# Mutating a nanobody against a DUF5082 protein

The nanobody covered a helical surface on a DUF5082 domain-containing protein from Bacillota, where aromatic and aliphatic side chains lay among charged and polar ones. Nothing was measured: all structures and effects on binding were computed predictions.

Target sequence: MTLASYYSLLRKKGEELQRVYHCEAKLLNSQAEFQAYQRFVMEPELSSNTWDGKKAEKFQQIRHEDMLESYQDMMEQQFSVVFDQLSAKANDIKEEINLIRQMIAQLEAQQAEQ

Starting nanobody: QVQLVESGGGLVQAGGSLRLSCAASGSLDENYRMGWYRQAPGKERELVAAIEFLDGFTYYADSVKGRFTISRDNAKNTVYLQMNSLKPEDTAVYYCAANEGRPYQFYWGQGTQVTVSS

Structure prediction before any mutation:
């Protein structure tokens, strides 16, 4: 491969890494929205707690908290899986970039010796 | 257990410059990445620039290429964002972030306001 071909491939791999980081940013926004929604649902209800209808409210509050906790755990697990996949993909691309940089350095050193 | 301390925001006229800095405290993996995100009113938070501390690889959003420069001081675990040729559309809260890959962890600063007047 020529030096020009290696520089073209390096740019292409940099663009791929950029797209992975862009996806990461989108995922972070989605996670933040999910966490903000959870906080809104829980905190306003707790601050408005009263003695009225306390047996029925207590039963529904316990069920709501159990179901919400299970949903939260499932969603955070899904976020964790996708973040791990993005991290693995980014690491693969960075390894390819490092190999391409090594080849460029070798070819440039060979040209300087001539 | 990582804390991020931002500084350097403020009000500036269009065409002007600002320099943001962010220092990370606590234990970070040697393969960490630091960067800047921004969020304008009514918009999603977007990645502006990032730098890998091990190999110095940088990323820039298309909207800031050629105007913004990210740099690092590994001894201080500090990242800088030099913002030149500022435009009113650069007005946003700028958040410093640090990311570790194993395990995946992401840390946010409190944000600093940048306002560019026309």
């Amino acid at each position: 491969m020529t030096l020009a071909s290696y520089y073209s491939l390096l740019r292409k791999k940099g663009e791929e890494l950029q797209r992975v980081y862009h996806c990461e940013a989108k995922l972070l926004n989605s996670q933040a929205e999910f966490q903000a929604y959870q906080r809104f649902v829980m905190e306003p209800e707790l601050s408005s707690n009263t003695w009225d209808g306390k047996k029925a409210e207590k039963f529904q509050q316990i069920r709501h908290e159990d179901m919400l906790e299970s949903y939260q755990d499932m969603m955070e697990q899904q976020f964790s899986v996708v973040f791990d996949q993005l991290s693995a993909k980014a690491n693969d691309i960075k390894e390819e970039i490092n190999l391409i940089r090594q080849m460029i350095a070798q070819l440039e050193a060979q040209q300087a010796e001539q | 257990q990582v804390q991020l301390v931002e500084s350097g925001g403020g009000l500036v006229q269009a065409g002007g410059s600002l320099r943001l800095s962010c220092a990370a405290s606590g234990s970070l993996d040697e393969n960490y990445r630091m960067g800047w995100y921004r969020q304008a009113p009514g918009k999603e938070r977007e990645l502006v620039a990032a730098i890998e501390f091990l190999d110095g690889f940088t990323y820039y959003a298309d909207s800031v290429k050629g105007r913004f420069t990210i740099s690092r001081d590994n001894a201080k675990n500090t990242v800088y964002l030099q913002m030149n040729s500022l435009k009113p559309e650069d007005t946003a809260v700028y958040y410093c972030a640090a990311n570790e890959g194993r395990p995946y962890q992401f840390y946010w600063g409190q944000g600093t306001q940048v306002t560019v007047s026309s």

Residues were numbered sequentially along each chain, not by an antibody scheme. In the starting binder, Arg33 of CDR1 lay against target Tyr21 and formed a salt bridge with Glu24. CDR2 met target Leu17, Gln18, Tyr21, Lys94 and Ile97, while CDR3 reached Glu24, Leu28 and Phe83. The framework touched target Leu28 and Asn29.

## F57Y and F106Y

Predicted binding after F57Y and F106Y was worse than that of the starting design. Binder Phe57 had rested on target Leu17 and Ile97, and Phe106 on target Leu28. The mutant could not be placed reliably. Hydroxyl groups may have suited these nonpolar patches poorly, though neither mutation was tested alone.

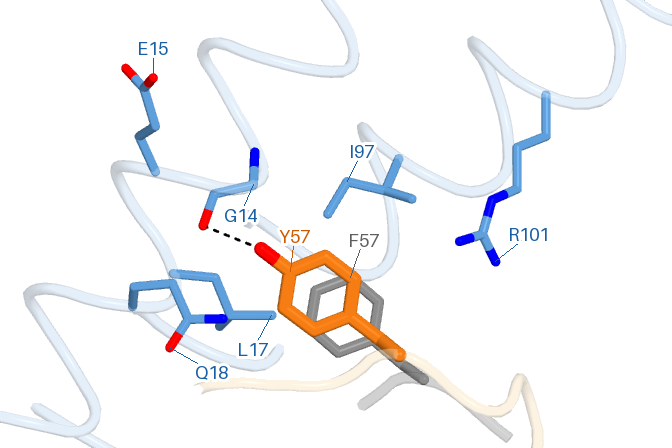
F57Y (old side chain gray, new orange) near target Leu17, Gln18 and Ile97 (blue). Dashes in these pictures mark polar contacts in a single prediction; a bond that most other predictions lack is treated as absent in the text.

## F57Q and F106Y

Relative to the start, F57Q with F106Y was predicted to bind worse. No dependable pose emerged. Glutamine replaced the ring on target Leu17 and Ile97 with a polar amide, but F106Y, shared with the previous mutant, could also have explained both losses.

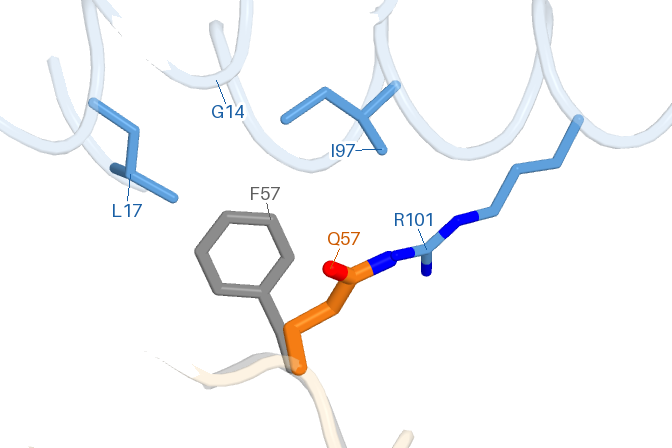
F57Q overlaid on the earlier pose, near target Leu17 and Ile97.

## Y59R and Y104P

When Y59R and Y104P were introduced, the modelled complex was far weaker, and its geometry uncertain. Binder Tyr59 had contacted target Gln18, while Tyr104 had touched target Phe83 and hydrogen-bonded to Glu24. Losing either ring may have mattered, and proline may also have distorted CDR3.

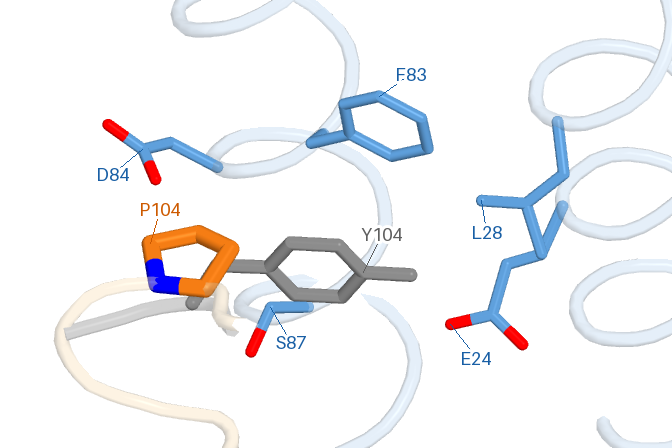
Y104P overlaid on the earlier pose, near target Glu24 and Phe83.

## E52L

Computed binding after E52L fell below that of the start. In CDR2, Glu52 had formed a hydrogen bond with target Tyr21 and a salt bridge with Lys94. Leucine could supply neither, a likely reason that the mutant found no convincing pose.

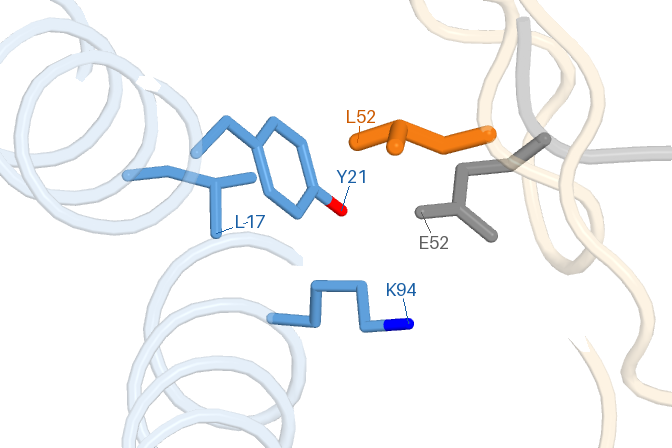
E52L overlaid on the earlier pose, near target Tyr21 and Lys94.

## E52D and Y104H

Compared with the start, E52D with Y104H was expected to bind about equally well. Binder Asp52 kept the bridge to target Lys94 but lost the bond to Tyr21. Binder His104 stayed on target Phe83 and switched its hydrogen bond from Glu24 to Asp84. With some extra packing elsewhere, gains and losses apparently balanced, and the starting design was retained.

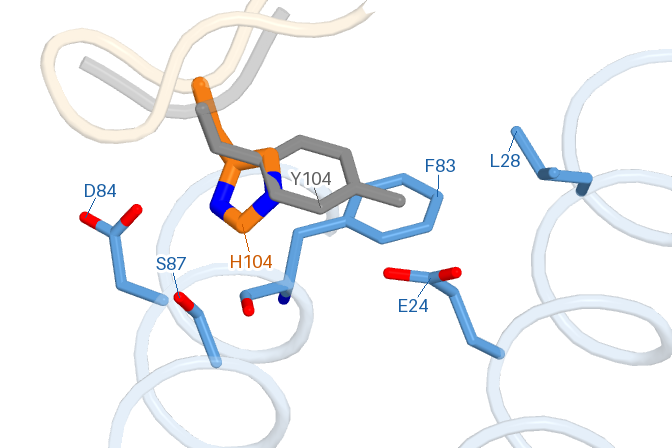
Y104H near target Glu24, Phe83 and Asp84.

## Y59F and G101N

With Y59F and G101N, the predicted complex was tighter, and this became the best design so far. Where binder Tyr59 had met only target Gln18, Phe59 lay against Gly14, Leu17, Gln18 and Tyr21. In CDR3, position 101 only grazed target Ser87, before and after.

The pose shifted: binder Leu47 gained a backbone hydrogen bond to target Gln18, and Asp55 a salt bridge to target Lys94, while hydrogen bonds to target Asn29 and Glu24 disappeared. Removing the hydroxyl plausibly let the ring settle against the helix, although this pair did not separate the two mutations.

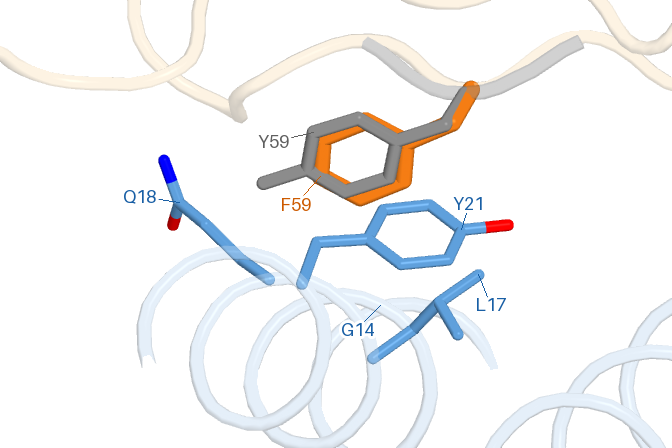
Y59F near target Gly14, Leu17, Gln18 and Tyr21, with the old binder overlaid on the new pose.

## F59G

Predicted binding after F59G was far worse than that of the best design so far. Glycine removed the ring spanning the target helix from Gly14 to Tyr21, and no reliable pose remained, suggesting that this packing anchored CDR2.

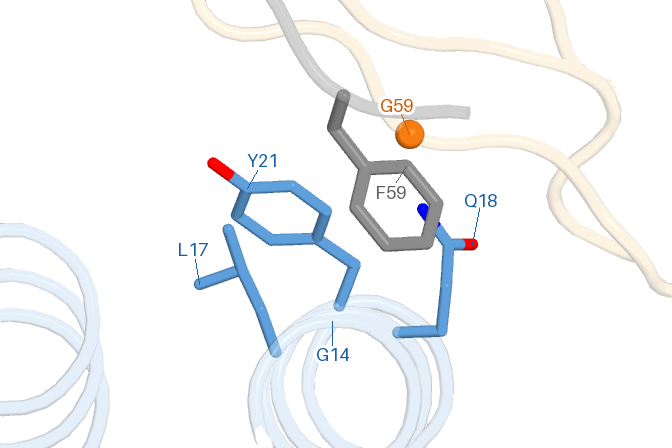
F59G near target Gly14, Leu17, Gln18 and Tyr21.

## E52D

Relative to the best design so far, E52D alone was predicted to bind better, and it was kept. The shorter acid again gave up target Tyr21 while preserving the bridge to Lys94. Binder Asp62 also no longer sat close to target Glu15, so reduced repulsion may have contributed.

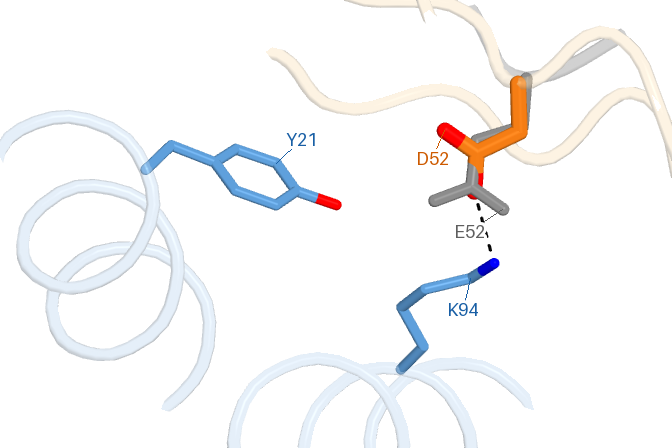
E52D near target Tyr21 and Lys94.

## Y104W and F106L

When Y104W and F106L were introduced, the modelled complex tightened, and both were carried forward. Binder Tyr104 had been hydrogen-bonded to target Phe83 and Asp84. Tryptophan lost those bonds but lay across Phe83 and Ser87. Binder Leu106 covered target Ala25 and Leu28, as phenylalanine had. The broader indole may have repaid the lost bonds, or leucine may have fitted better.

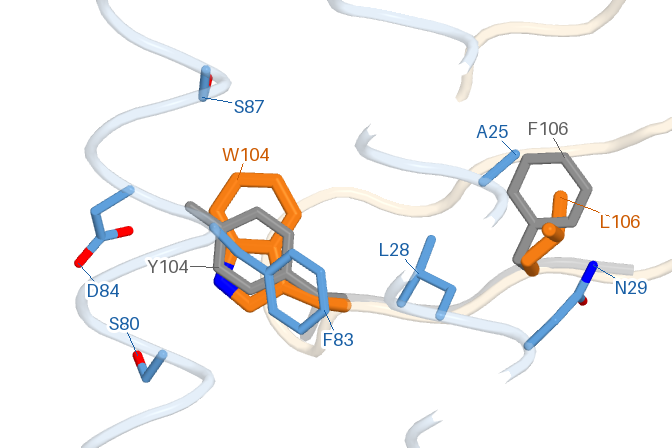
Y104W and F106L near target Ala25, Leu28, Phe83 and Ser87.

## D52T

Computed binding after D52T was far poorer than that of the best design so far. Neutral threonine could not replace the salt bridge to target Lys94, and the pose became uncertain. Together with E52L, this pointed to a need for negative charge here.

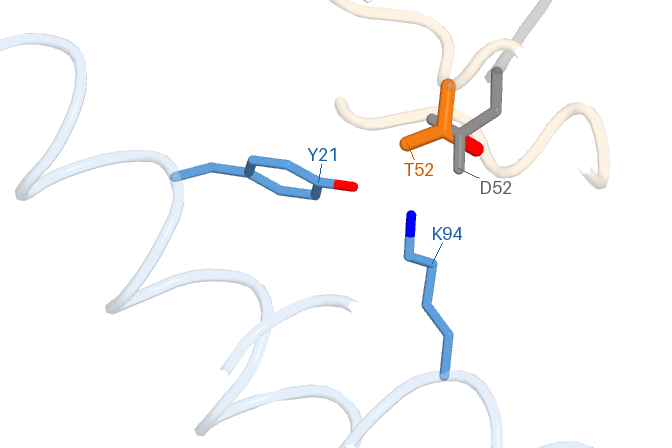
D52T near target Tyr21 and Lys94.

## F59Y and N99L

Against the best design so far, F59Y with N99L was expected to bind worse. Binder Leu99 packed against target Leu28, which asparagine had only brushed, but Tyr59 traded target Gly14 and Leu17 for Tyr21. The binder also lost Leu47's backbone bonds to target Gln18 and His22, and Glu44's bridge to target Lys26. These losses apparently outweighed the new packing.

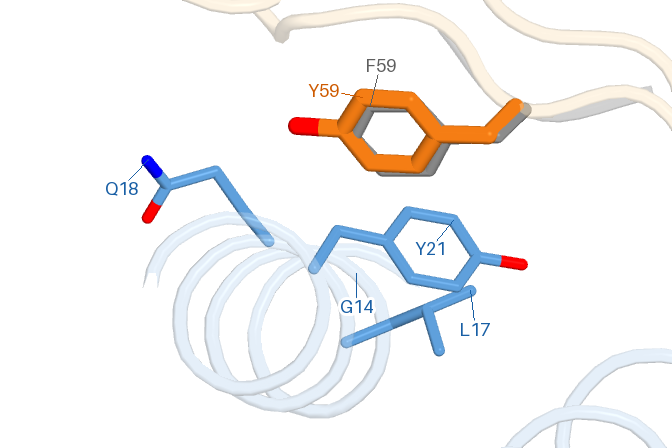
F59Y near target Gly14, Leu17, Gln18 and Tyr21.

## L106E

Introducing L106E made the predicted complex far weaker. Glutamate still reached target Leu28 but left Ala25, and the binder lost its Leu47 backbone bonds and Asp55 salt bridge. Stripping water from a carboxylate against this nonpolar patch was probably costly.

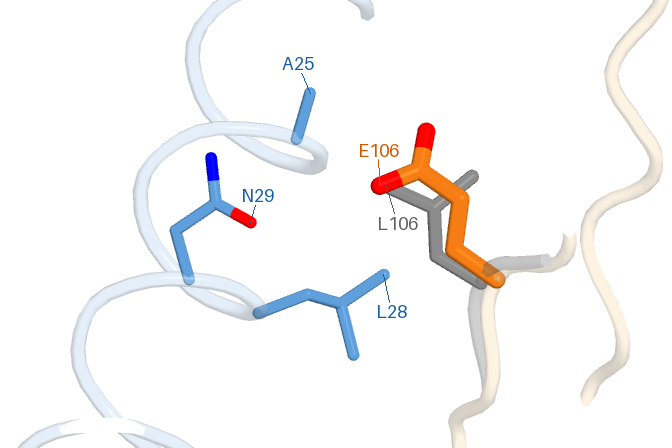
L106E near target Ala25, Leu28 and Asn29.

## D55W and W104K

Modelled binding after D55W and W104K was far worse than that of the best design so far, with no trustworthy pose. One mutation removed an acid paired with target Lys94, and the other removed the ring on target Phe83 and Ser87. Either loss could have been responsible.

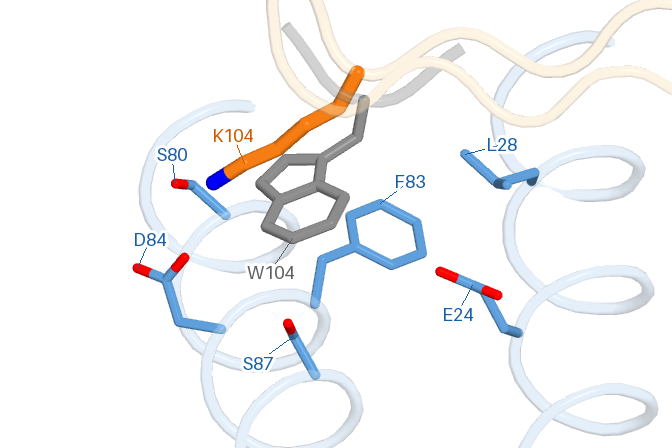
W104K overlaid on the earlier pose, near target Phe83 and Ser87.

## W104M and L106S

Relative to the best design so far, W104M with L106S was predicted to bind much worse. Binder Met104 kept target Phe83 but exchanged Ser87 for Leu28, while the small, polar Ser106 left target Ala25 and scarcely reached Leu28. Framework bonds to target Lys26 and Asn29 also vanished. Together, the mutations probably left CDR3 too little nonpolar bulk.

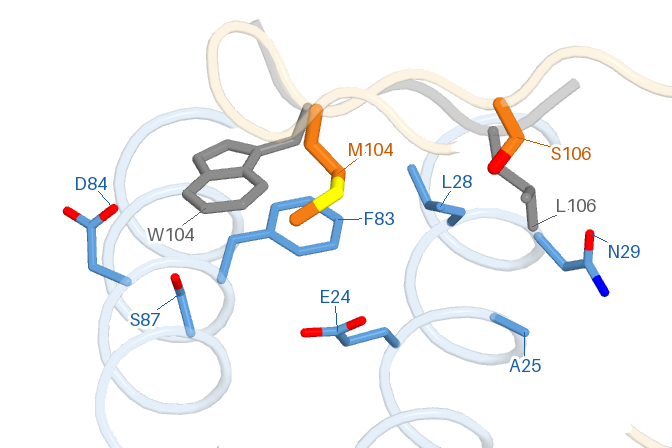
W104M and L106S near target Ala25, Leu28, Phe83 and Ser87.

## D55E and N101S

With D55E and N101S, the computed complex was far weaker. Binder Glu55 lost the bridge to target Lys94 and only skimmed Asn98 and Arg101, while binder Ser101 gained a backbone hydrogen bond with target Ser87. The pose shifted, adding framework contacts at target Leu28 and Asn29 but breaking binder Leu47's bonds. The longer acid may have fitted poorly, though its effect was not isolated.

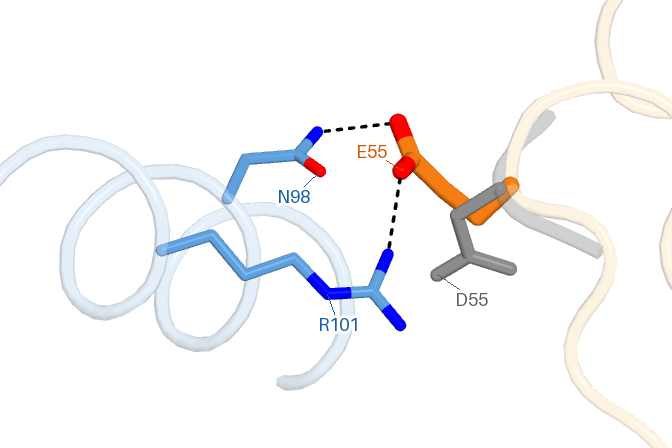
D55E near target Asn98 and Arg101, with the old binder overlaid on the new pose.

## R102H and Q105E

Predicted binding after R102H and Q105E was worse than that of the best design so far. In CDR3, Arg102's salt bridge to target Asp84 became a hydrogen bond from the mostly neutral histidine. Binder position 105 hardly touched target Leu28 in either form. The lost charge pair was a plausible cause, but the added acid could not be excluded.

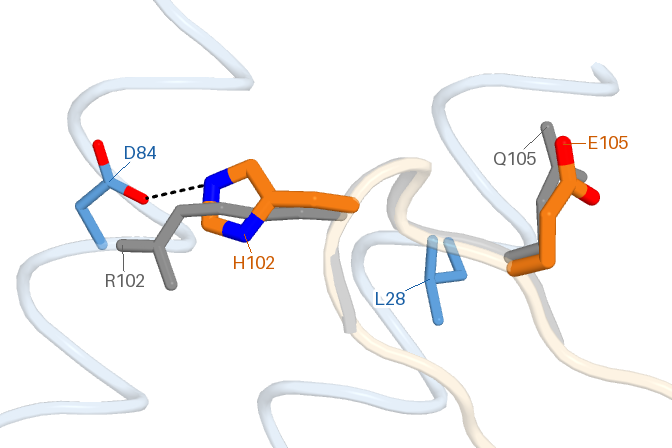
R102H and Q105E near target Asp84 and Leu28.

## F59Y

Compared with the best design so far, F59Y alone was expected to bind far worse. Tyrosine kept the ring's contacts, added target Tyr21 and hydrogen-bonded to Gln18, yet binder Leu47 lost both backbone bonds. Accommodating the hydroxyl seemingly disturbed the neighbouring framework. The milder loss with N99L present hinted that Leu99 had partly compensated.

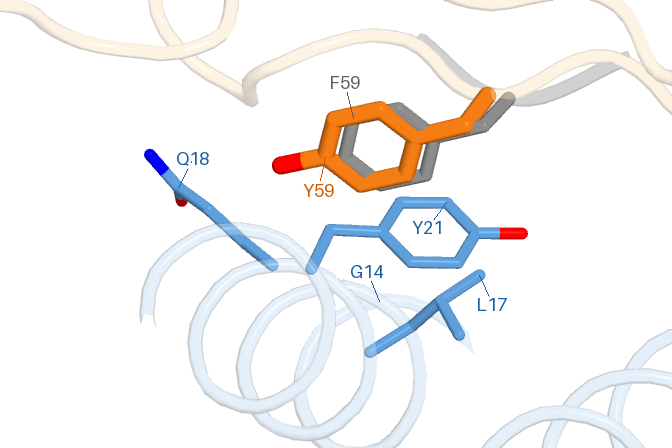
F59Y near target Gly14, Leu17, Gln18 and Tyr21.

## F59I

When F59I was introduced, the modelled complex was much weaker. Isoleucine retained target Gly14 and Leu17 but swapped Gln18 for Tyr21. Binder Leu47 again lost its bonds, and Asp62 approached the like-charged target Glu15. A branched aliphatic group apparently could not stand in for the flat ring.

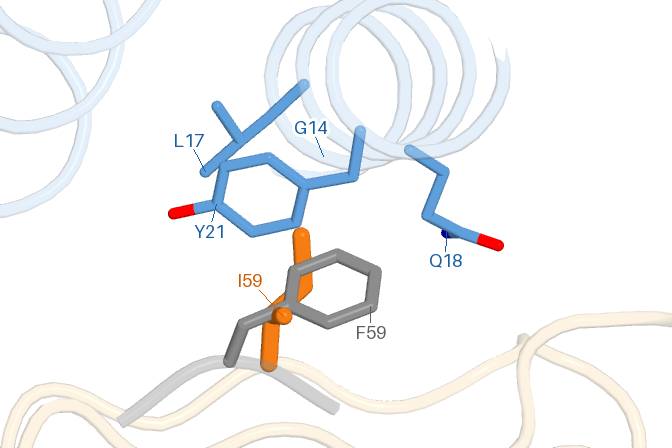
F59I near target Gly14, Leu17, Gln18 and Tyr21.

## R33K

Computed binding after R33K was far worse than that of the best design so far. Lysine preserved both the packing on target Tyr21 and the bridge to Glu24, so the contacts did not explain the loss.

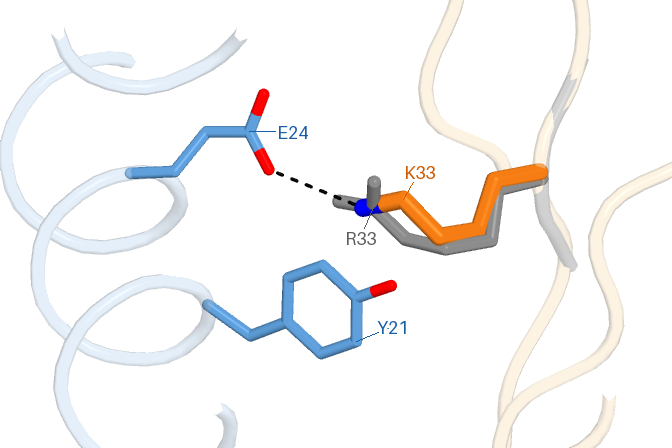
R33K near target Tyr21 and Glu24.

## The final design and the target's preferences

The best design overall carried E52D, Y59F, G101N, Y104W and F106L. It had a confidently modelled interface and was predicted to bind far better than the start.

Final nanobody: QVQLVESGGGLVQAGGSLRLSCAASGSLDENYRMGWYRQAPGKERELVAAIDFLDGFTFYADSVKGRFTISRDNAKNTVYLQMNSLKPEDTAVYYCAANENRPWQLYWGQGTQVTVSS

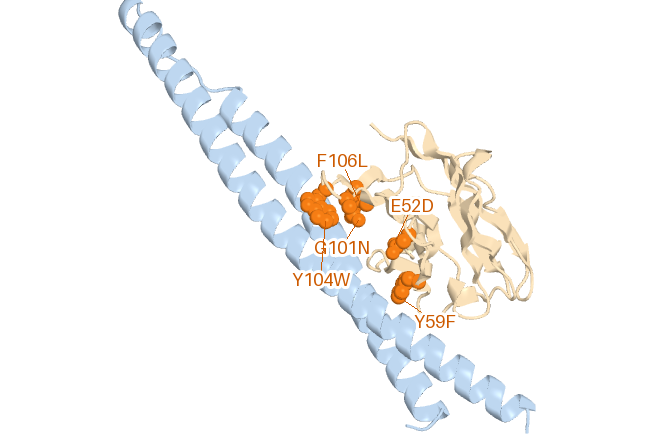
The final complex, with the target pale blue, the binder pale orange and the mutated side chains as orange spheres.

The predictions favored two nonpolar anchors. In CDR2, Phe57 covered target Leu17 and Ile97, and Phe59 covered target Gly14, Leu17 and Gln18. In CDR3, Trp104 lay on target Phe83 and Ser87, and Leu106 on target Ala25 and Leu28.

Around these anchors, they favored matched charges: aspartates at binder positions 52 and 55 for target Lys94, and arginines at 33 and 102 for target Glu24 and Asp84. In the framework, Glu44 and Asp62 paired with target Lys26 and Arg11, and Leu47 made backbone bonds to target Gln18 and His22 that several poorer mutants lost.

The predictions disfavored a neutral residue at binder position 52, an acid at 106, lysine at 33, and tyrosine, isoleucine or glycine at 59. Even conservative mutations could be costly, and the favored side chains were those that suited their own patch while leaving the rest of the interface well seated.